User: The target is a DUF2634 domain-containing protein from Carboxydocella sp. ULO1, possibly just one domain of it. Where does this 93-residue minibinder sit?

Target: IYSTDYGTEIEQALSQKTRRTLEAELERAITESLLADLRTERVTDYAFEWEGDVVKVSFTAVPVIGPPERMEV

Starting binder: PPPPPEIRIRIIINLRPDRDDDDDDDRRRLRLRIIIEFRLPGAPPGEPPNVLEFDPEADPVTGRRGIFRAARRAARRLLRALRDYLREWRRRQ

Backbone model:
């Protein structure tokens, strides 16, 4: 059992690492989904805002205009 | 065809929903709310963007212009993929 100071540092680091990891995974998952489903040209301007257990993810999607040339078999 | 509008998306994710505010009768479900903001090309400066809000439980199907159709499709796909990905991510923690 470590001192209170040690426990606090581990908890803070774990929380920060967890948040950064989640942000990276969210960015990857969102970008992949939009590029695959909406025919999105790009996804930019990611922003993450944490309020306790709530995360607000903001980003800009620029869709591709025009019908796909090959959608089915 | 005209250039597409820029679509600003904001996803609000509650990782630990309140037990009193739990709509479901069991599981620790992620609570998602998707807000899509978009602006038509040539809109006057200072005009607020158009705003669409989607509730995962309220995703009705209605006829819409191409912009609304694209936004709704993106939100639906994004919501499903995001839920599956975050659920797997939580399992790995």
């Amino acid at each position: 059992i470590y001192s209170t100071d040690y426990g606090t540092e581990i908890e803070q680091a774990l929380s920060q690492k967890t948040r950064r990891t989640l942000e990276a995974e969210l960015e990857r998952a969102i970008t992949e989904s939009l590029l695959a489903d909406l025919r999105t040209e790009r996804v930019t301007d990611y922003a993450f805002e944490w309020e306790g257990d709530v995360v607000k993810v903001s980003f800009t999607a620029v869709p591709v205009i025009g019908p796909p040339e090959r959608m089915e078999v | 065809p005209p250039p597409p509008p820029e679509i600003r998306i904001r996803i609000i994710i509650n990782l630990r929903p309140d037990r009193d505010d739990d709509d479901d009768d069991d599981r620790r479900r992620l609570r998602l709310r998707i807000i899509i903001e978009f602006r038509l090309p040539g809109a006057p400066p200072g005009e607020p963007p158009n705003v669409l809000e989607f509730d995962p439980e309220a995703d009705p199907v209605t006829g819409r212009r191409g912009i609304f159709r694209a936004a709704r499709r993106a939100a639906r796909r994004l919501l499903r993929a995001l839920r599956d990905y975050l659920r797997e991510w939580r399992r790995r923690q």

Model: A binder strand pairs with the target's strand from Asp53 to Ala61, while a binder helix lies against the target's helical face, including Leu26, Ile30 and Asp37. All binding verdicts here come from assessing predicted structures, so structures and outcomes alike are computed, not measured. Each variant mutates the binder and is compared with the parent, the best design so far.

User: How do valine in place of Pro3 and serine in place of Ala70 change affinity?

Model: They probably leave it unchanged, so the parent stays. Pro3 only grazes target Ile65, and neither new side chain finds a lasting contact.

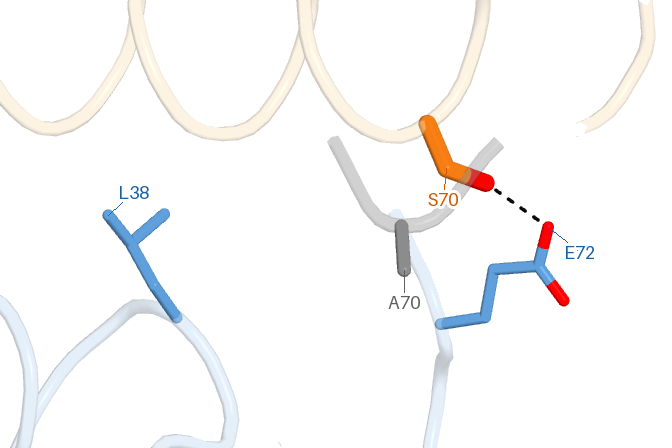
Serine in place of Ala70, with target Leu38 and Glu72; close-ups show old side chains gray, new ones orange and target residues blue. The close-ups each come from a single predicted structure, whose polar contacts are dashed; only those that persist from model to model count as bonds in the text.

User: Before I order asparagine in place of Arg10 and arginine in place of Trp89, do they hurt binding?

Model: No, they are predicted to be essentially neutral, and are not kept. The binder repositions. Asn10 meets target Lys56 and hydrogen-bonds to Ser58, which arginine only brushed, while position 89 loses target Thr18. Gain and loss may cancel.

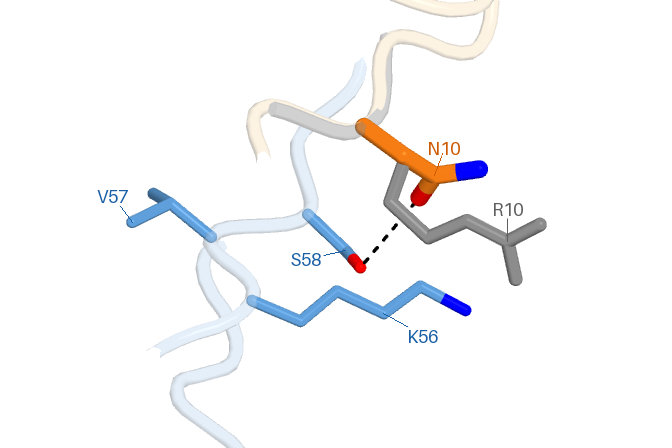
Asparagine in place of Arg10, with target Lys56, Val57 and Ser58.

User: Is complex formation favoured by arginine in place of Pro4, valine in place of Pro5 and alanine in place of Leu79?

Model: Favoured, the predictions say, and this becomes the parent. Arg4 forms a salt bridge with target Glu41 and rests on Val62, while Val5 takes over Pro4's contact with target Ile65. Ala79 nestles against target Leu34 and Asp37, where leucine had no hold, perhaps because a small side chain lets the helices approach. Contacts with target Ile10 and Leu14 also appear. The mutations share the credit.

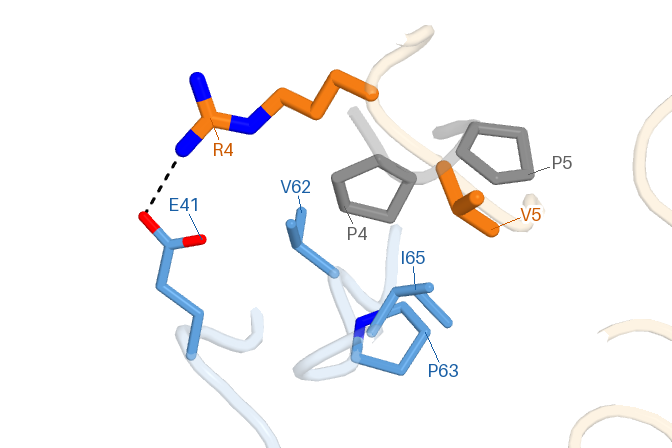
Arginine and valine in place of Pro4 and Pro5, with target Glu41, Val62, Pro63 and Ile65.

User: How's binding affected by valine in place of Ile7, isoleucine in place of Thr62 and serine in place of Gly63?

Model: Very negatively in the prediction, with no reliable placement, so the parent stands. Ile7 had paired its backbone with target Ala61 and leaned on Pro63; the two loop residues had little or no contact. Shortening Ile7 or losing a flexible glycine could be responsible.

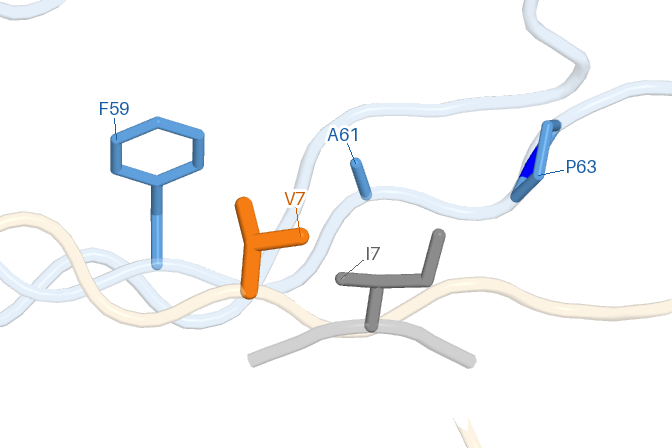
Valine in place of Ile7, overlaid on the parent's pose, with target Phe59, Ala61 and Pro63.

User: Do valine in place of Ala79 and histidine in place of Arg80 disrupt association?

Model: Yes, predicted association suffers, and both are dropped. The binder moves, position 79 loses target Leu34 and Asp37, and the contacts with target Ile10 and Leu14 vanish. Position 80 has no firm contact before or after, suggesting that branched valine fits poorly where alanine sat.

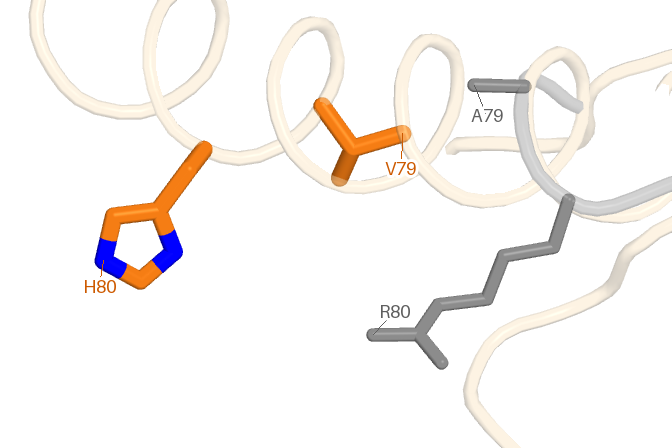
Valine and histidine in place of Ala79 and Arg80, with the old binder overlaid on the new pose and no target residue near enough to draw.

User: Does the variant with tyrosine in place of Ile9 and isoleucine in place of Leu82 weaken or strengthen association?

Model: It is predicted to weaken it greatly, leaving no credible complex, and is discarded. Ile9 had both paired with and rested against target Phe59, and Leu82 had touched target Leu38. Tyrosine's large, polar-tipped ring may not fit, though isoleucine, less comfortable in helices than leucine, could contribute.

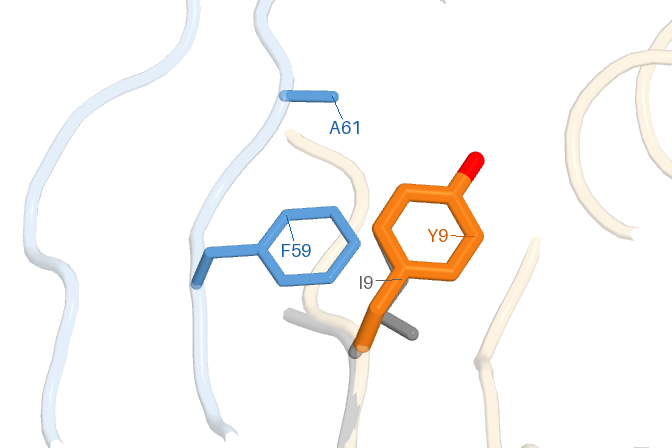
Tyrosine in place of Ile9, with target Phe59 and Ala61.

User: What happens to affinity with leucine in place of Arg10, histidine in place of Ile12 and glutamate in place of Asp25?

Model: It probably falls sharply, so the parent remains. Leu10 now touches target Lys56, His12 does so as isoleucine did, and position 25 stays off the interface. The binder's helix gains contacts, while binder Arg8 loses its hydrogen bond to target Thr60 and binder Arg4 leaves target Val62. These changes hardly explain so large a drop.

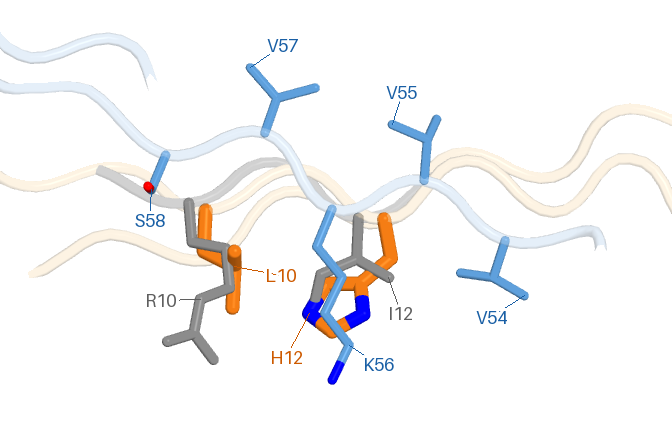
Leucine and histidine in place of Arg10 and Ile12, with target Val54 through Ser58.

User: Would ordering threonine in place of Ile13 and isoleucine in place of Leu78 cost me binding?

Model: Yes, predicted binding suffers badly, and neither is kept. Ile13 had touched target Leu26 and paired with Val55; threonine does neither. Leu78 had rested against target Leu34 and Phe59, whereas isoleucine just skims Ile30. The binder slides, and its Arg4 and Val5 lose their holds. A polar group and a reshaped side chain plausibly spoil this greasy core.

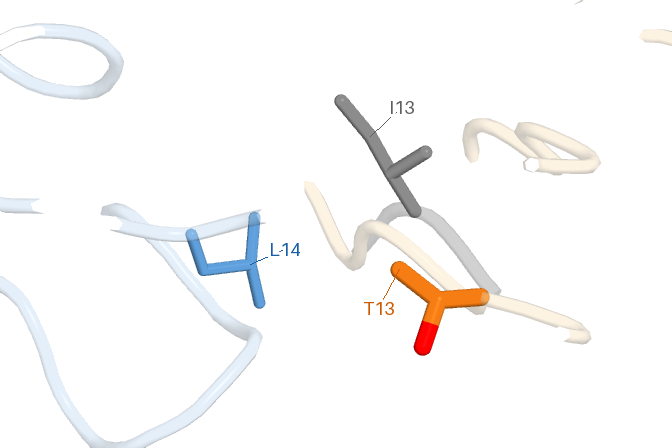
Threonine in place of Ile13, with target Leu14 and the old binder overlaid on the new pose.

User: Do glycine in place of Pro1, valine in place of Ile9 and valine in place of Ala71 favour or disfavour the complex?

Model: They favour it in the model, giving a new parent. Position 1 stays clear of the target, and Val9 preserves the pairing and packing with target Phe59. Val71 reaches target Leu26 and Ile30, where alanine scarcely met Leu26, and binder Phe68 also gains target Leu26. Better hydrophobic filling may outweigh the loss of contacts with target Ile10 and Leu14.

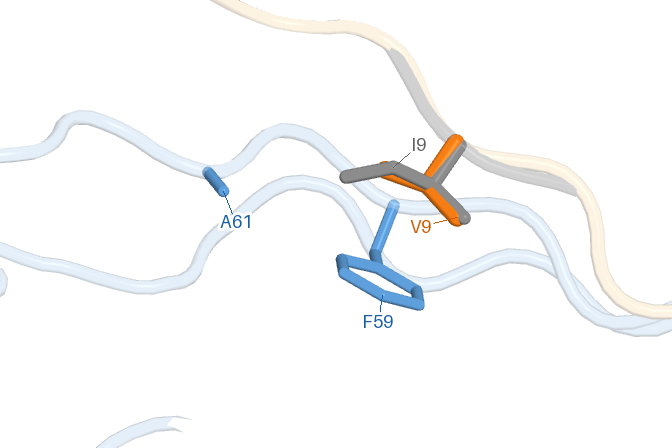
Valine in place of Ile9, with target Phe59 and Ala61.

User: How does binding respond to lysine in place of Arg4, glutamine in place of Arg80 and phenylalanine in place of Leu82?

Model: Negatively, by prediction, so the parent holds. Lys4 keeps the salt bridge to target Glu41, and Phe82 still meets target Leu38. In this parent Arg80 touches and salt-bridges target Asp37, but glutamine loses it altogether. Binder Arg76 also releases target Ser33 and Asp37, and binder Ala79 leaves target Leu34, so a loosened helix seems the likeliest cause.

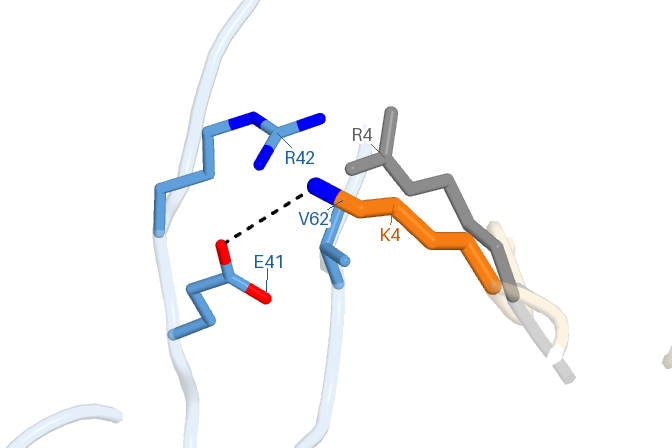
Lysine in place of Arg4, with target Glu41, Arg42 and Val62.

User: Is association disrupted by arginine in place of Ile7, glutamine in place of Arg76 and isoleucine in place of Arg83?

Model: Yes, severely in the prediction, which finds no dependable arrangement; all are dropped. A charge replaces the hydrophobic side chain against target Pro63, and the arginine that bridged to target Asp37 is gone. Arg83 had only brushed target Asp37 and Leu38. Both variants altering Ile7 fare badly, but neither isolates it.

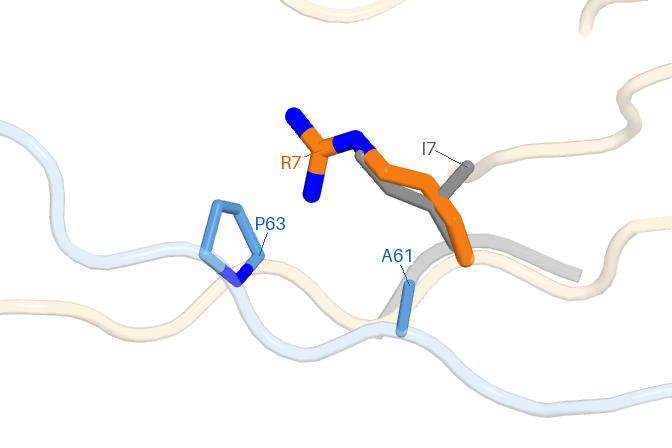
Arginine in place of Ile7, with target Ala61 and Pro63.

User: Do isoleucine in place of Pro3 and alanine in place of Leu15 weaken or strengthen association?

Model: They are expected to strengthen it, and this becomes the parent. Ile3 forms a backbone hydrogen bond with target Ile65, which proline only grazed, and binder Val5 now pairs with target Pro63. Ala15 trades target Trp50 for Ile10 while staying paired with Asp53. Longer strand pairing may help, but valine at position 3 made no such bond earlier, so removing proline alone seems insufficient.

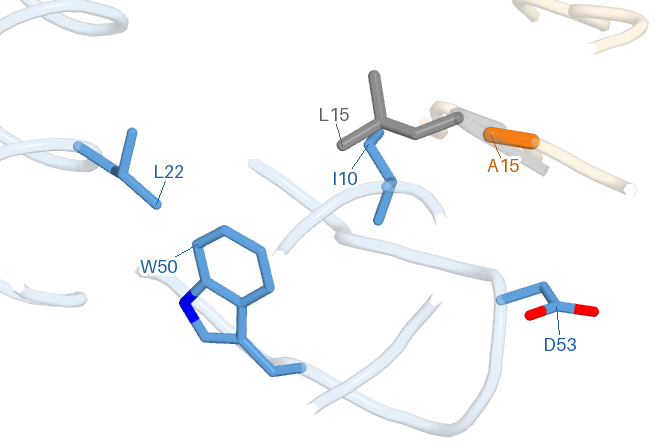
Alanine in place of Leu15, with target Ile10, Leu22, Trp50 and Asp53.

User: How do serine in place of Arg4 and threonine in place of Ile11 change affinity?

Model: They probably lower it greatly, with no trustworthy docking, so the parent stays. Serine cannot replace arginine's salt bridge to target Glu41, and threonine puts a hydroxyl where isoleucine lay against hydrophobic target Ile30 and Phe59. Either could be decisive.

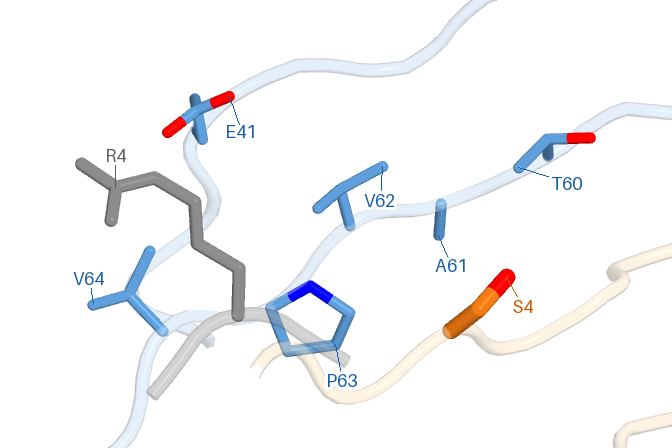
Serine in place of Arg4, overlaid on the parent's pose, with target Glu41 and Thr60 through Val64.

User: Before proline in place of Glu6 and valine in place of Phe68 go on my order sheet, do they hurt binding?

Model: No, they are predicted to help, and both carry forward. Pro6 gives up a salt bridge to target Arg42, and Val68 only skims target Glu25, Leu26 and Ala29, which phenylalanine pressed against. However, binder Arg64 moves away from positively charged target Lys17 and settles against Thr21, Leu22 and Glu25. Removing the ring may make room for it.

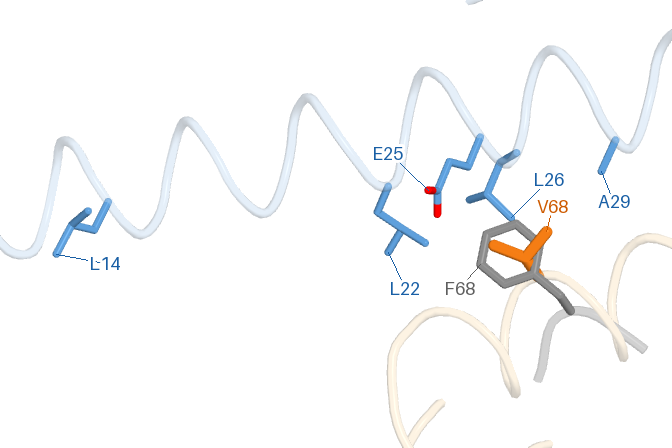
Valine in place of Phe68, with target Leu14, Leu22, Glu25, Leu26 and Ala29.

User: Is complex formation favoured or disfavoured by tyrosine in place of Arg80 and asparagine in place of Arg90?

Model: Neither, as modelled, so the parent is retained. Tyr80 swaps the salt bridge with target Asp37 for packing, and Asn90 touches target Ile65 as arginine did. Position 80 apparently needs no charge if contact persists.

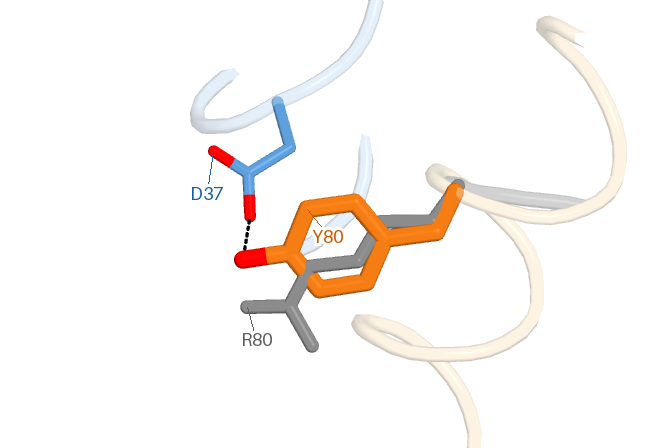
Tyrosine in place of Arg80, with target Asp37.

User: How's binding affected by isoleucine in place of Ala15, alanine in place of Arg64 and proline in place of Ala79?

Model: Negatively, the predictions indicate, and none is kept. Ile15 stays paired with target Asp53 and touches Ile10. Ala64 loses arginine's packing and its salt bridge to target Glu25. Pro79 retains target Leu34 and Asp37, but proline may distort the helix: binder Ala75, Arg76 and Arg80 all lose contacts.

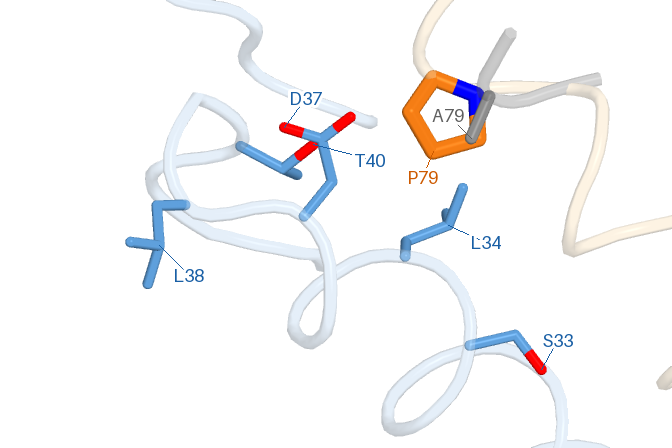
Proline in place of Ala79, with target Ser33, Leu34, Asp37, Leu38 and Thr40.

User: Which design is best overall?

Model: The variant that introduced Pro6 and Val68, which also carries Gly1, Ile3, Arg4, Val5, Val9, Ala15, Val71 and Ala79. It is predicted to bind far better than the start, with a confidently modelled interface.

Final binder: GPIRVPIRVRIIINARPDRDDDDDDDRRRLRLRIIIEFRLPGAPPGEPPNVLEFDPEADPVTGRRGIVRAVRRAARRLARALRDYLREWRRRQ

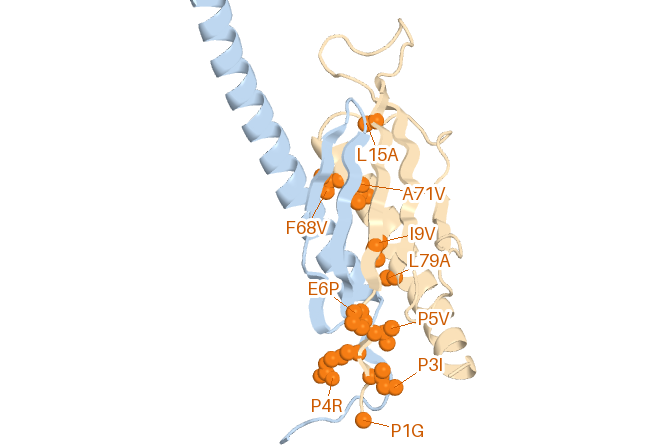
The final complex, with the target pale blue, the binder pale orange and side chains differing from the start as orange spheres.

User: What does this target want from a binder?

Model: The predictions favour extended backbone pairing, from binder Ile3 at target Ile65 to binder Ala15 at target Asp53. That strand prefers aliphatic side chains: isoleucine at 7, 11 and 13, and valine or isoleucine at 9, with target Pro63, Phe59 and Ile30 as the main partners. On the binder's helix, they favour Val71 against target Leu26 and Ile30, Leu78 and small Ala79 against target Leu34, and Leu82 against target Leu38.

Around this core, binder Arg4 and Arg64 complement target Glu41 and Glu25, while binder position 80 can meet target Asp37 with arginine or tyrosine. The predictions argue against polar or bulky replacements at binder positions 7, 9, 11 and 13, and against valine or proline at 79. Every variant combines mutations, so each single-position preference remains an inference.